# Variants of a minibinder against chaperone NapD

The target was chaperone NapD from Paracoccus pantotrophus.

Target sequence: MREPDRTPIQRRDILTGKLKQDSGGESRFLHISSAIVTARPDRAADLARHFATLPGTEVHAVQGAKIVLVLEGASVGEIRQPHGAISVMEGVFSANLVFEQILPADEREALS

Starting binder: ESQDEILKRKFPGMSDEERKRIEQELLDRVEEGRRRGEPRTTIEVTVRGRLVRFNVFLAPQDSSREVVNHLMIAILLTVMRN

This is the structural model for those sequences.
Amino acid sequence: MREPDRTPIQRRDILTGKLKQDSGGESRFLHISSAIVTARPDRAADLARHFATLPGTEVHAVQGAKIVLVLEGASVGEIRQPHGAISVMEGVFSANLVFEQILPADEREALS
Amino acid sequence: ESQDEILKRKFPGMSDEERKRIEQELLDRVEEGRRRGEPRTTIEVTVRGRLVRFNVFLAPQDSSREVVNHLMIAILLTVMRN
Repeated sequence: MREPDRTPIQRRDILTGKLKQDSGGESRFLHISSAIVTARPDRAADLARHFATLPGTEVHAVQGAKIVLVLEGASVGEIRQPHGAISVMEGVFSANLVFEQILPADEREALS
Repeated sequence: ESQDEILKRKFPGMSDEERKRIEQELLDRVEEGRRRGEPRTTIEVTVRGRLVRFNVFLAPQDSSREVVNHLMIAILLTVMRN
């Protein structure tokens, strides 16, 4: 269960309303992406177990040399960093993104 | 275990008819983007009255069904959670 980022703006709110003028719609988002990792067949199971330990990373399938991942994060960087790290791991031939999605994090909470 | 069986197990609150309608709509949109030669496309679908939007990468090595299965997982994680 990942907590939303809800604290960094408080100091800015004290100083000014300028941050509210920027766009107001960017402060709490959930980023979801998925990738297909192609790996050495003899390394795929071990790699999948390793991937499952990474923050914001779920393994949804392992079939032969392919590993299906879903990545979650609070920013694009929280997706791009683990994706990039996976892409260069020993035994990984490629890690190709399938989709990206950005959702307001508040929509995952109960109706307010 | 087939992908169809996995999705049935993960979407118990959605009828088979609605699930297949959404899958077919997503598949049609993916195939349209591929026919246009687009490296990526924006796909929108309505699920339980909510519009869901994806930026989808149309890599030639990924089958359209495989892409659709990824999108269904995303719908489960975002719209269908209980």

All structures here were computed rather than measured, so every effect on binding should be read as a prediction.

## Helix 3 against the target's strands

The first mutant, V67I/L77I, changed two residues in the binder's helix 3, where V67 rested on target V98 and L77 on target V70. It ranked about level with the starting design, which remained the baseline. The mutant could not be placed reliably on NapD, so its contacts offered no explanation.

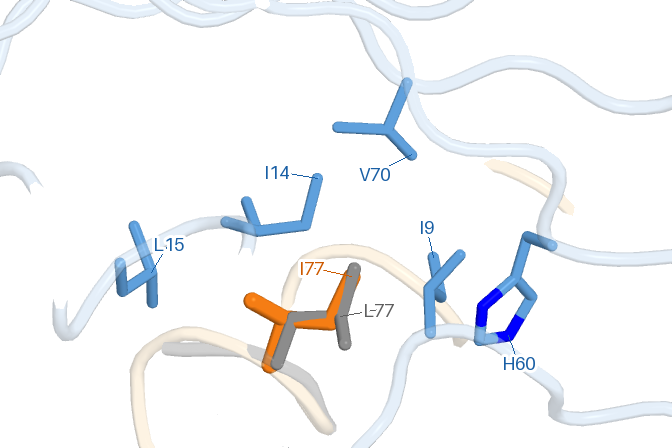
L77I near target I9, I14, L15, H60 and V70, with the old binder laid onto the new pose (old side chain gray, new orange, target residues blue). Here and below, any dashes link polar atoms that lie close in one sampled model; a bond that most other predictions lack is treated as absent in the text.

In A74G/L77V, the replaced helix residues were A74, which lay against target F99, and again L77, against target V70. This mutant came out far ahead in the prediction and became the baseline. G74 only grazed target F99 and Q101, and V77 grazed target I32. Less bulk may have let the helix settle better, though this pair alone could not show which replacement mattered.

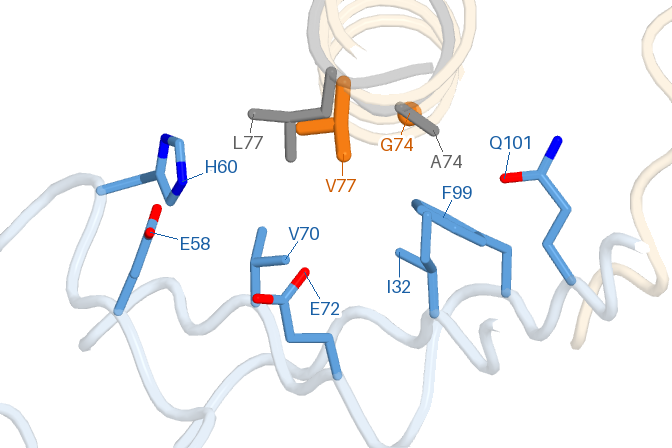
A74G/L77V among target I32, E58, H60, V70, E72, F99 and Q101.

## Strand 2 and helix 1

F57V altered the binder's strand 2, where F57 contacted target L97, V98, F99 and E100 and shared a backbone hydrogen bond with V98. By the model, the mutant was far less likely to bind. V57 kept the backbone bond but lost the packing, the binder shifted, and its H70 lost a hydrogen bond to target S34. Strand pairing apparently needed a large side chain to steady it.

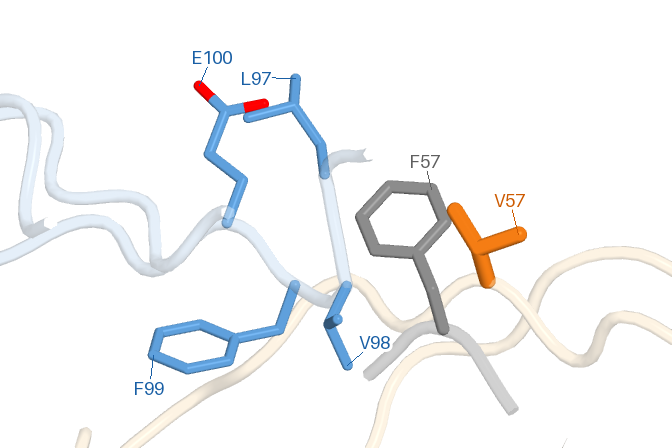
F57V beside target L97, V98, F99 and E100.

F54Y/E66K replaced binder F54, which sat against target F99 and Q101, and binder E66, which touched target I36 from helix 3. The pair ranked lower than the baseline. Both new residues kept those contacts, but the new lysine lay close to the target's own K66. Charge repulsion was a plausible cause, although a cost from the tyrosine hydroxyl could not be excluded.

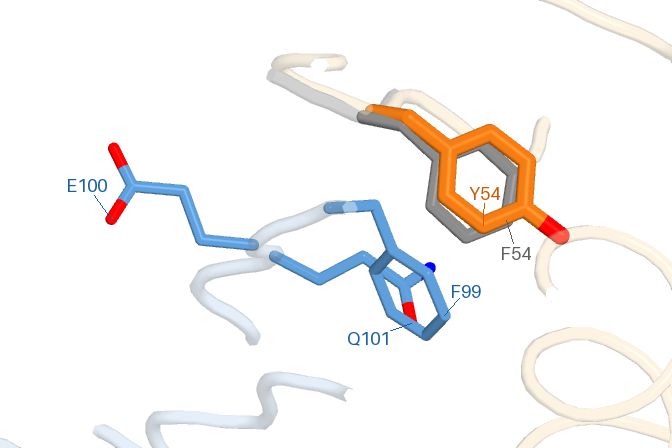
F54Y beside target F99, E100 and Q101.

Next came K8R/K10Y/R53S. In helix 1, K8 had no steady partner and K10 brushed target H60, while R53 in strand 2 brushed target E100 and Q101. The mutant was far inferior by the score. R8 and Y10 behaved much like their predecessors, and the S53 backbone gained a hydrogen bond to target Q101. These contacts did not explain the drop.

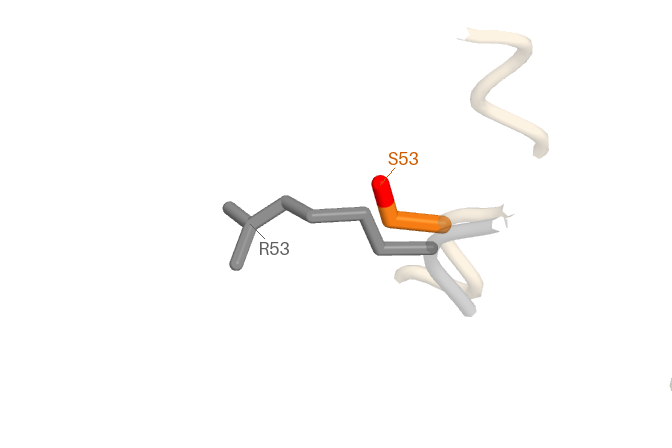
R53S, with no target residue near enough to be drawn.

Q3N shortened a helix 1 residue that lightly touched target Q63. It probably ranked lower, and the baseline was kept. N3 formed a hydrogen bond to target Q63, while binder E66 lost its contact with target I36. The local gain may have been offset elsewhere.

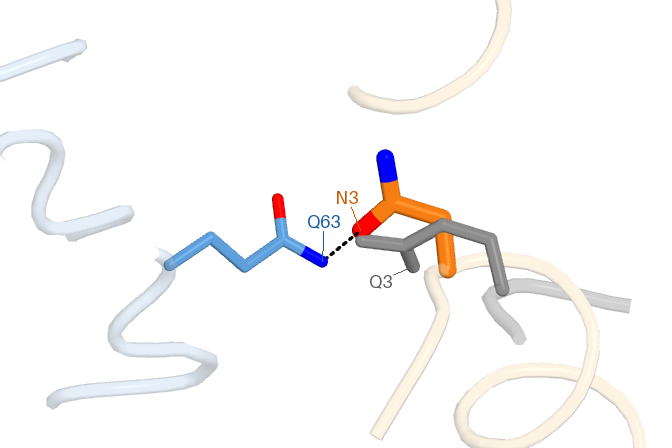
Q3N beside target Q63.

F57W/N82H enlarged the binder ring lying on target L97 through E100 and replaced the terminal N82, which had no steady contact. The mutant came out far behind in the prediction. In a different pose, W57 packed against only target L97 and V98 and hydrogen-bonded to E100, while H82 met target L30 and E72. Either replacement might have favored this rearrangement.

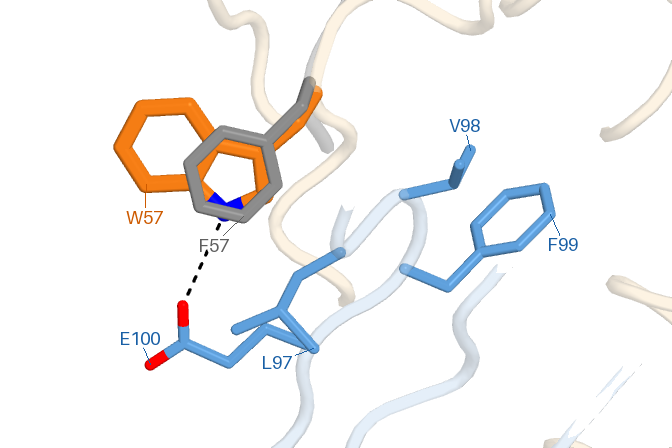
F57W with target L97, V98, F99 and E100.

## Helix 3 and the loop before it

V77L returned leucine to a position where the binder's valine only just reached target I32. It was predicted to be helpful and joined the baseline. L77 again met target V70, presumably through its longer reach, and binder R50 gained a salt bridge to target E107. The baseline now differed from the start only by A74G, which identified glycine as the source of the earlier gain.

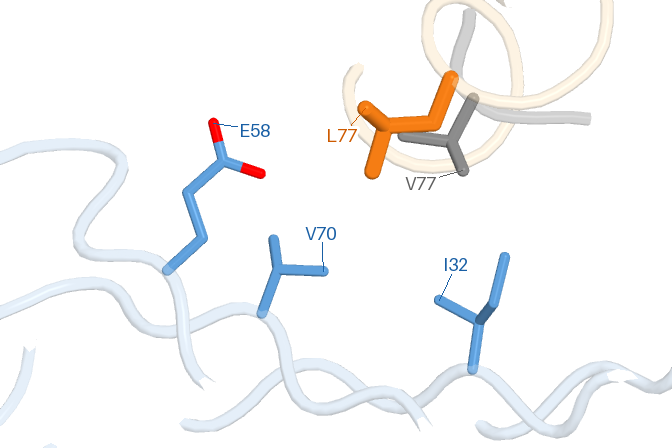
V77L among target I32, E58 and V70.

R53Y/G74L changed two binder residues with only faint contacts: R53 with target E100 and Q101, and G74 with target F99 and Q101. The mutant ranked far lower, and no dependable pose emerged. Since even alanine had fared worse than glycine, leucine probably crowded the helix against target F99, though R53Y could have contributed.

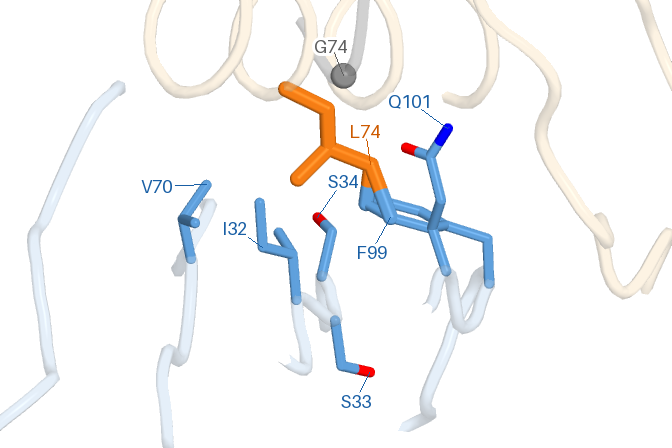
G74L among target I32, S33, S34, V70, F99 and Q101.

A59N/L76Y replaced a loop residue and a helix 3 residue, neither in steady contact with NapD. The model made this mutant more likely to bind, and both replacements were carried forward. N59 hydrogen-bonded to the backbone of target L97, and Y76 both packed against and hydrogen-bonded to target R11. Either new polar contact may have helped, outweighing the loss of binder L77's contact with target V70.

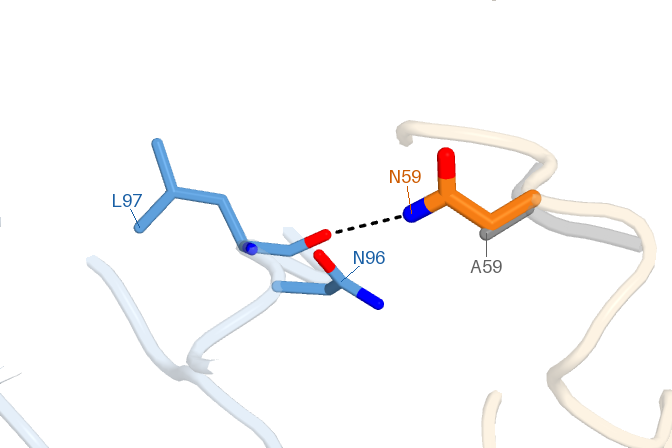
A59N near target N96 and L97, with the old binder laid onto the new pose.

In D62V/N69F/N82Q, binder D62 had been resting on target I36, while N69 and N82 lacked steady partners. The mutant was superior by the score and became the baseline. V62 stayed on target I36, F69 reached target A61 and V68, and Q82 remained free. Binder E66 lost a salt bridge to target K66. Matching nonpolar side chains to nonpolar surface was the likely benefit, but no replacement was tested alone.

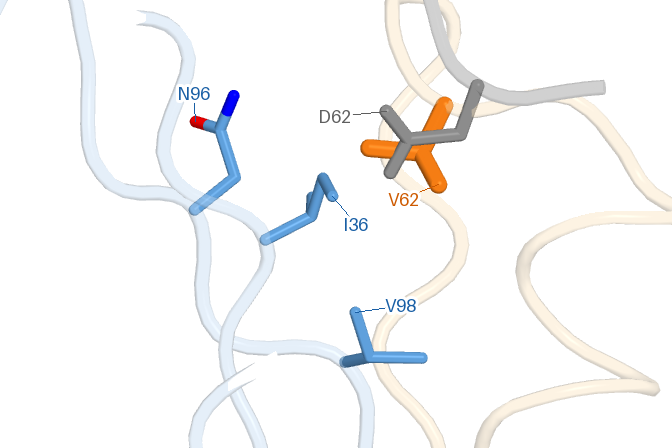
D62V near target I36, N96 and V98.

## The end of helix 3 and the paired strand

R53S/T78I replaced binder R53, which skimmed target E100 and Q101, and T78, which hydrogen-bonded to target Q101. The pair was predicted to be harmless but no better, so the baseline stood. S53 remained peripheral, and I78 lay against target Q101 and L103, perhaps trading a hydrogen bond for packing of similar worth. The result also hinted that R53S alone had not caused the drop with K8R/K10Y/R53S.

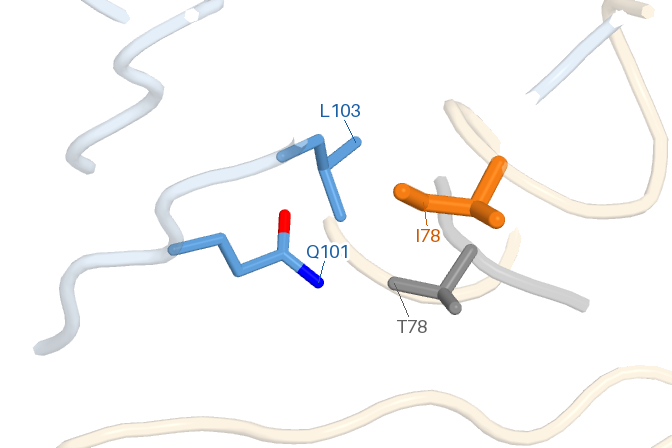
T78I beside target Q101 and L103.

I6V/T78V removed the same threonine hydroxyl and trimmed binder I6, which lightly touched target H60, A61 and Q63. The prediction put it about even with the baseline, which was retained. V6 still brushed target H60 and Q63, and V78 leaned on target L103. Again, packing seemed able to stand in for the hydrogen bond.

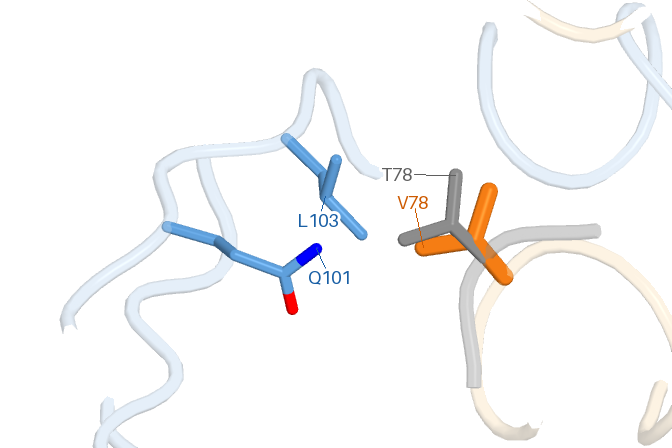
T78V beside target Q101 and L103.

I6T/F57K/G74L combined replacements at the lightly engaged I6, at F57 on target L97 through E100, and at G74 next to target F99 and Q101. It was predicted to be very harmful. T6 grazed target H60, K57 exchanged packing for a salt bridge to target E100, and L74 pressed on target F99, while binder F54 lost hold of target F99 and Q101. Both the missing ring and the bulk at position 74 were likely culprits, in unknown shares.

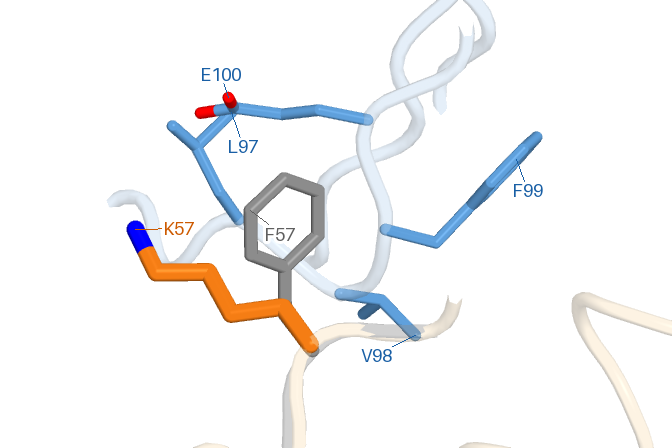
F57K near target L97, V98, F99 and E100, with the old binder laid onto the new pose.

R81I replaced a binder arginine that formed a salt bridge with target E58. The mutant was about as likely to bind, by the model, and was not adopted. I81 packed against target E107, A110 and L111, which may have compensated for the lost charge pair.

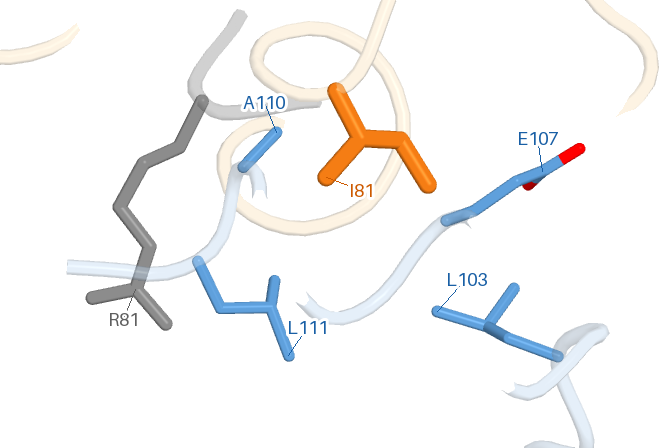
R81I near target L103, E107, A110 and L111, with the old binder laid onto the new pose.

F57W, this time alone, replaced the binder phenylalanine covering target L97 through E100. It ranked about the same, and the baseline kept F57. W57 preserved that packing and the backbone bond to target V98, so the site seemed to accept either ring. The earlier drop with F57W/N82H may therefore have reflected N82H, the combination or the different baseline.

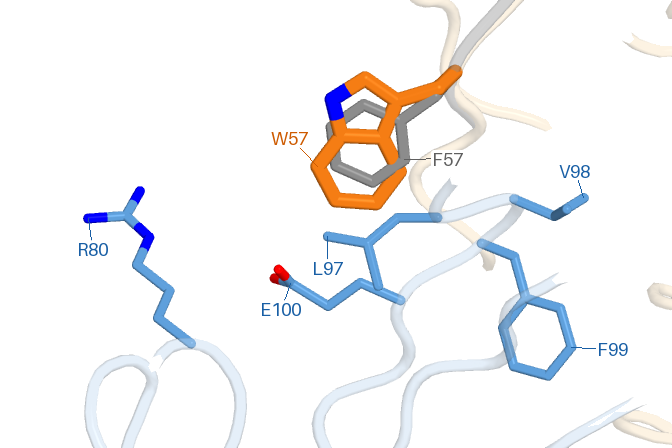
F57W among target R80, L97, V98, F99 and E100.

## The interface as a whole

The best design carried A59N/D62V/N69F/A74G/L76Y/N82Q. It ranked far higher than the start, and its interface was modelled with confidence.

Final binder: ESQDEILKRKFPGMSDEERKRIEQELLDRVEEGRRRGEPRTTIEVTVRGRLVRFNVFLNPQVSSREVVFHLMIGIYLTVMRQ

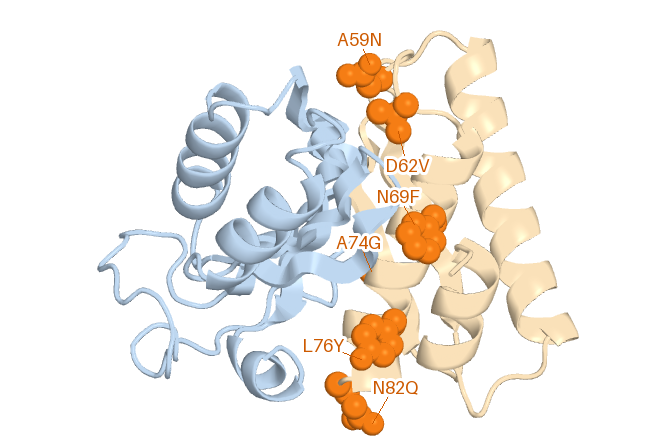
The final complex, with the target pale blue, the binder pale orange and side chains that differ from the start as orange spheres.

The predictions favored a binder whose strand 2 paired with the backbone of target V98 and E100, with F54 against target F99 and Q101 and an aromatic ring at position 57. In helix 3 they favored glycine at 74, facing target F99, and leucine over valine at 77, reaching target V70. Binder H70, never varied, hydrogen-bonded to target S34 amid extensive packing.

Around this core, the favored combinations included asparagine at binder position 59 and nonpolar residues at 62 and 69, facing target I36, A61 and V68. Y76 arrived with N59, but its contact with target R11 was not evident in the final interface. Binder positions 78 and 81 accepted either polar or nonpolar side chains.

The predictions argued against a small side chain at binder position 57 and added bulk at 74. Less certainly, because these replacements came with others, they also disfavored lysine at 57 and a positive charge beside target K66.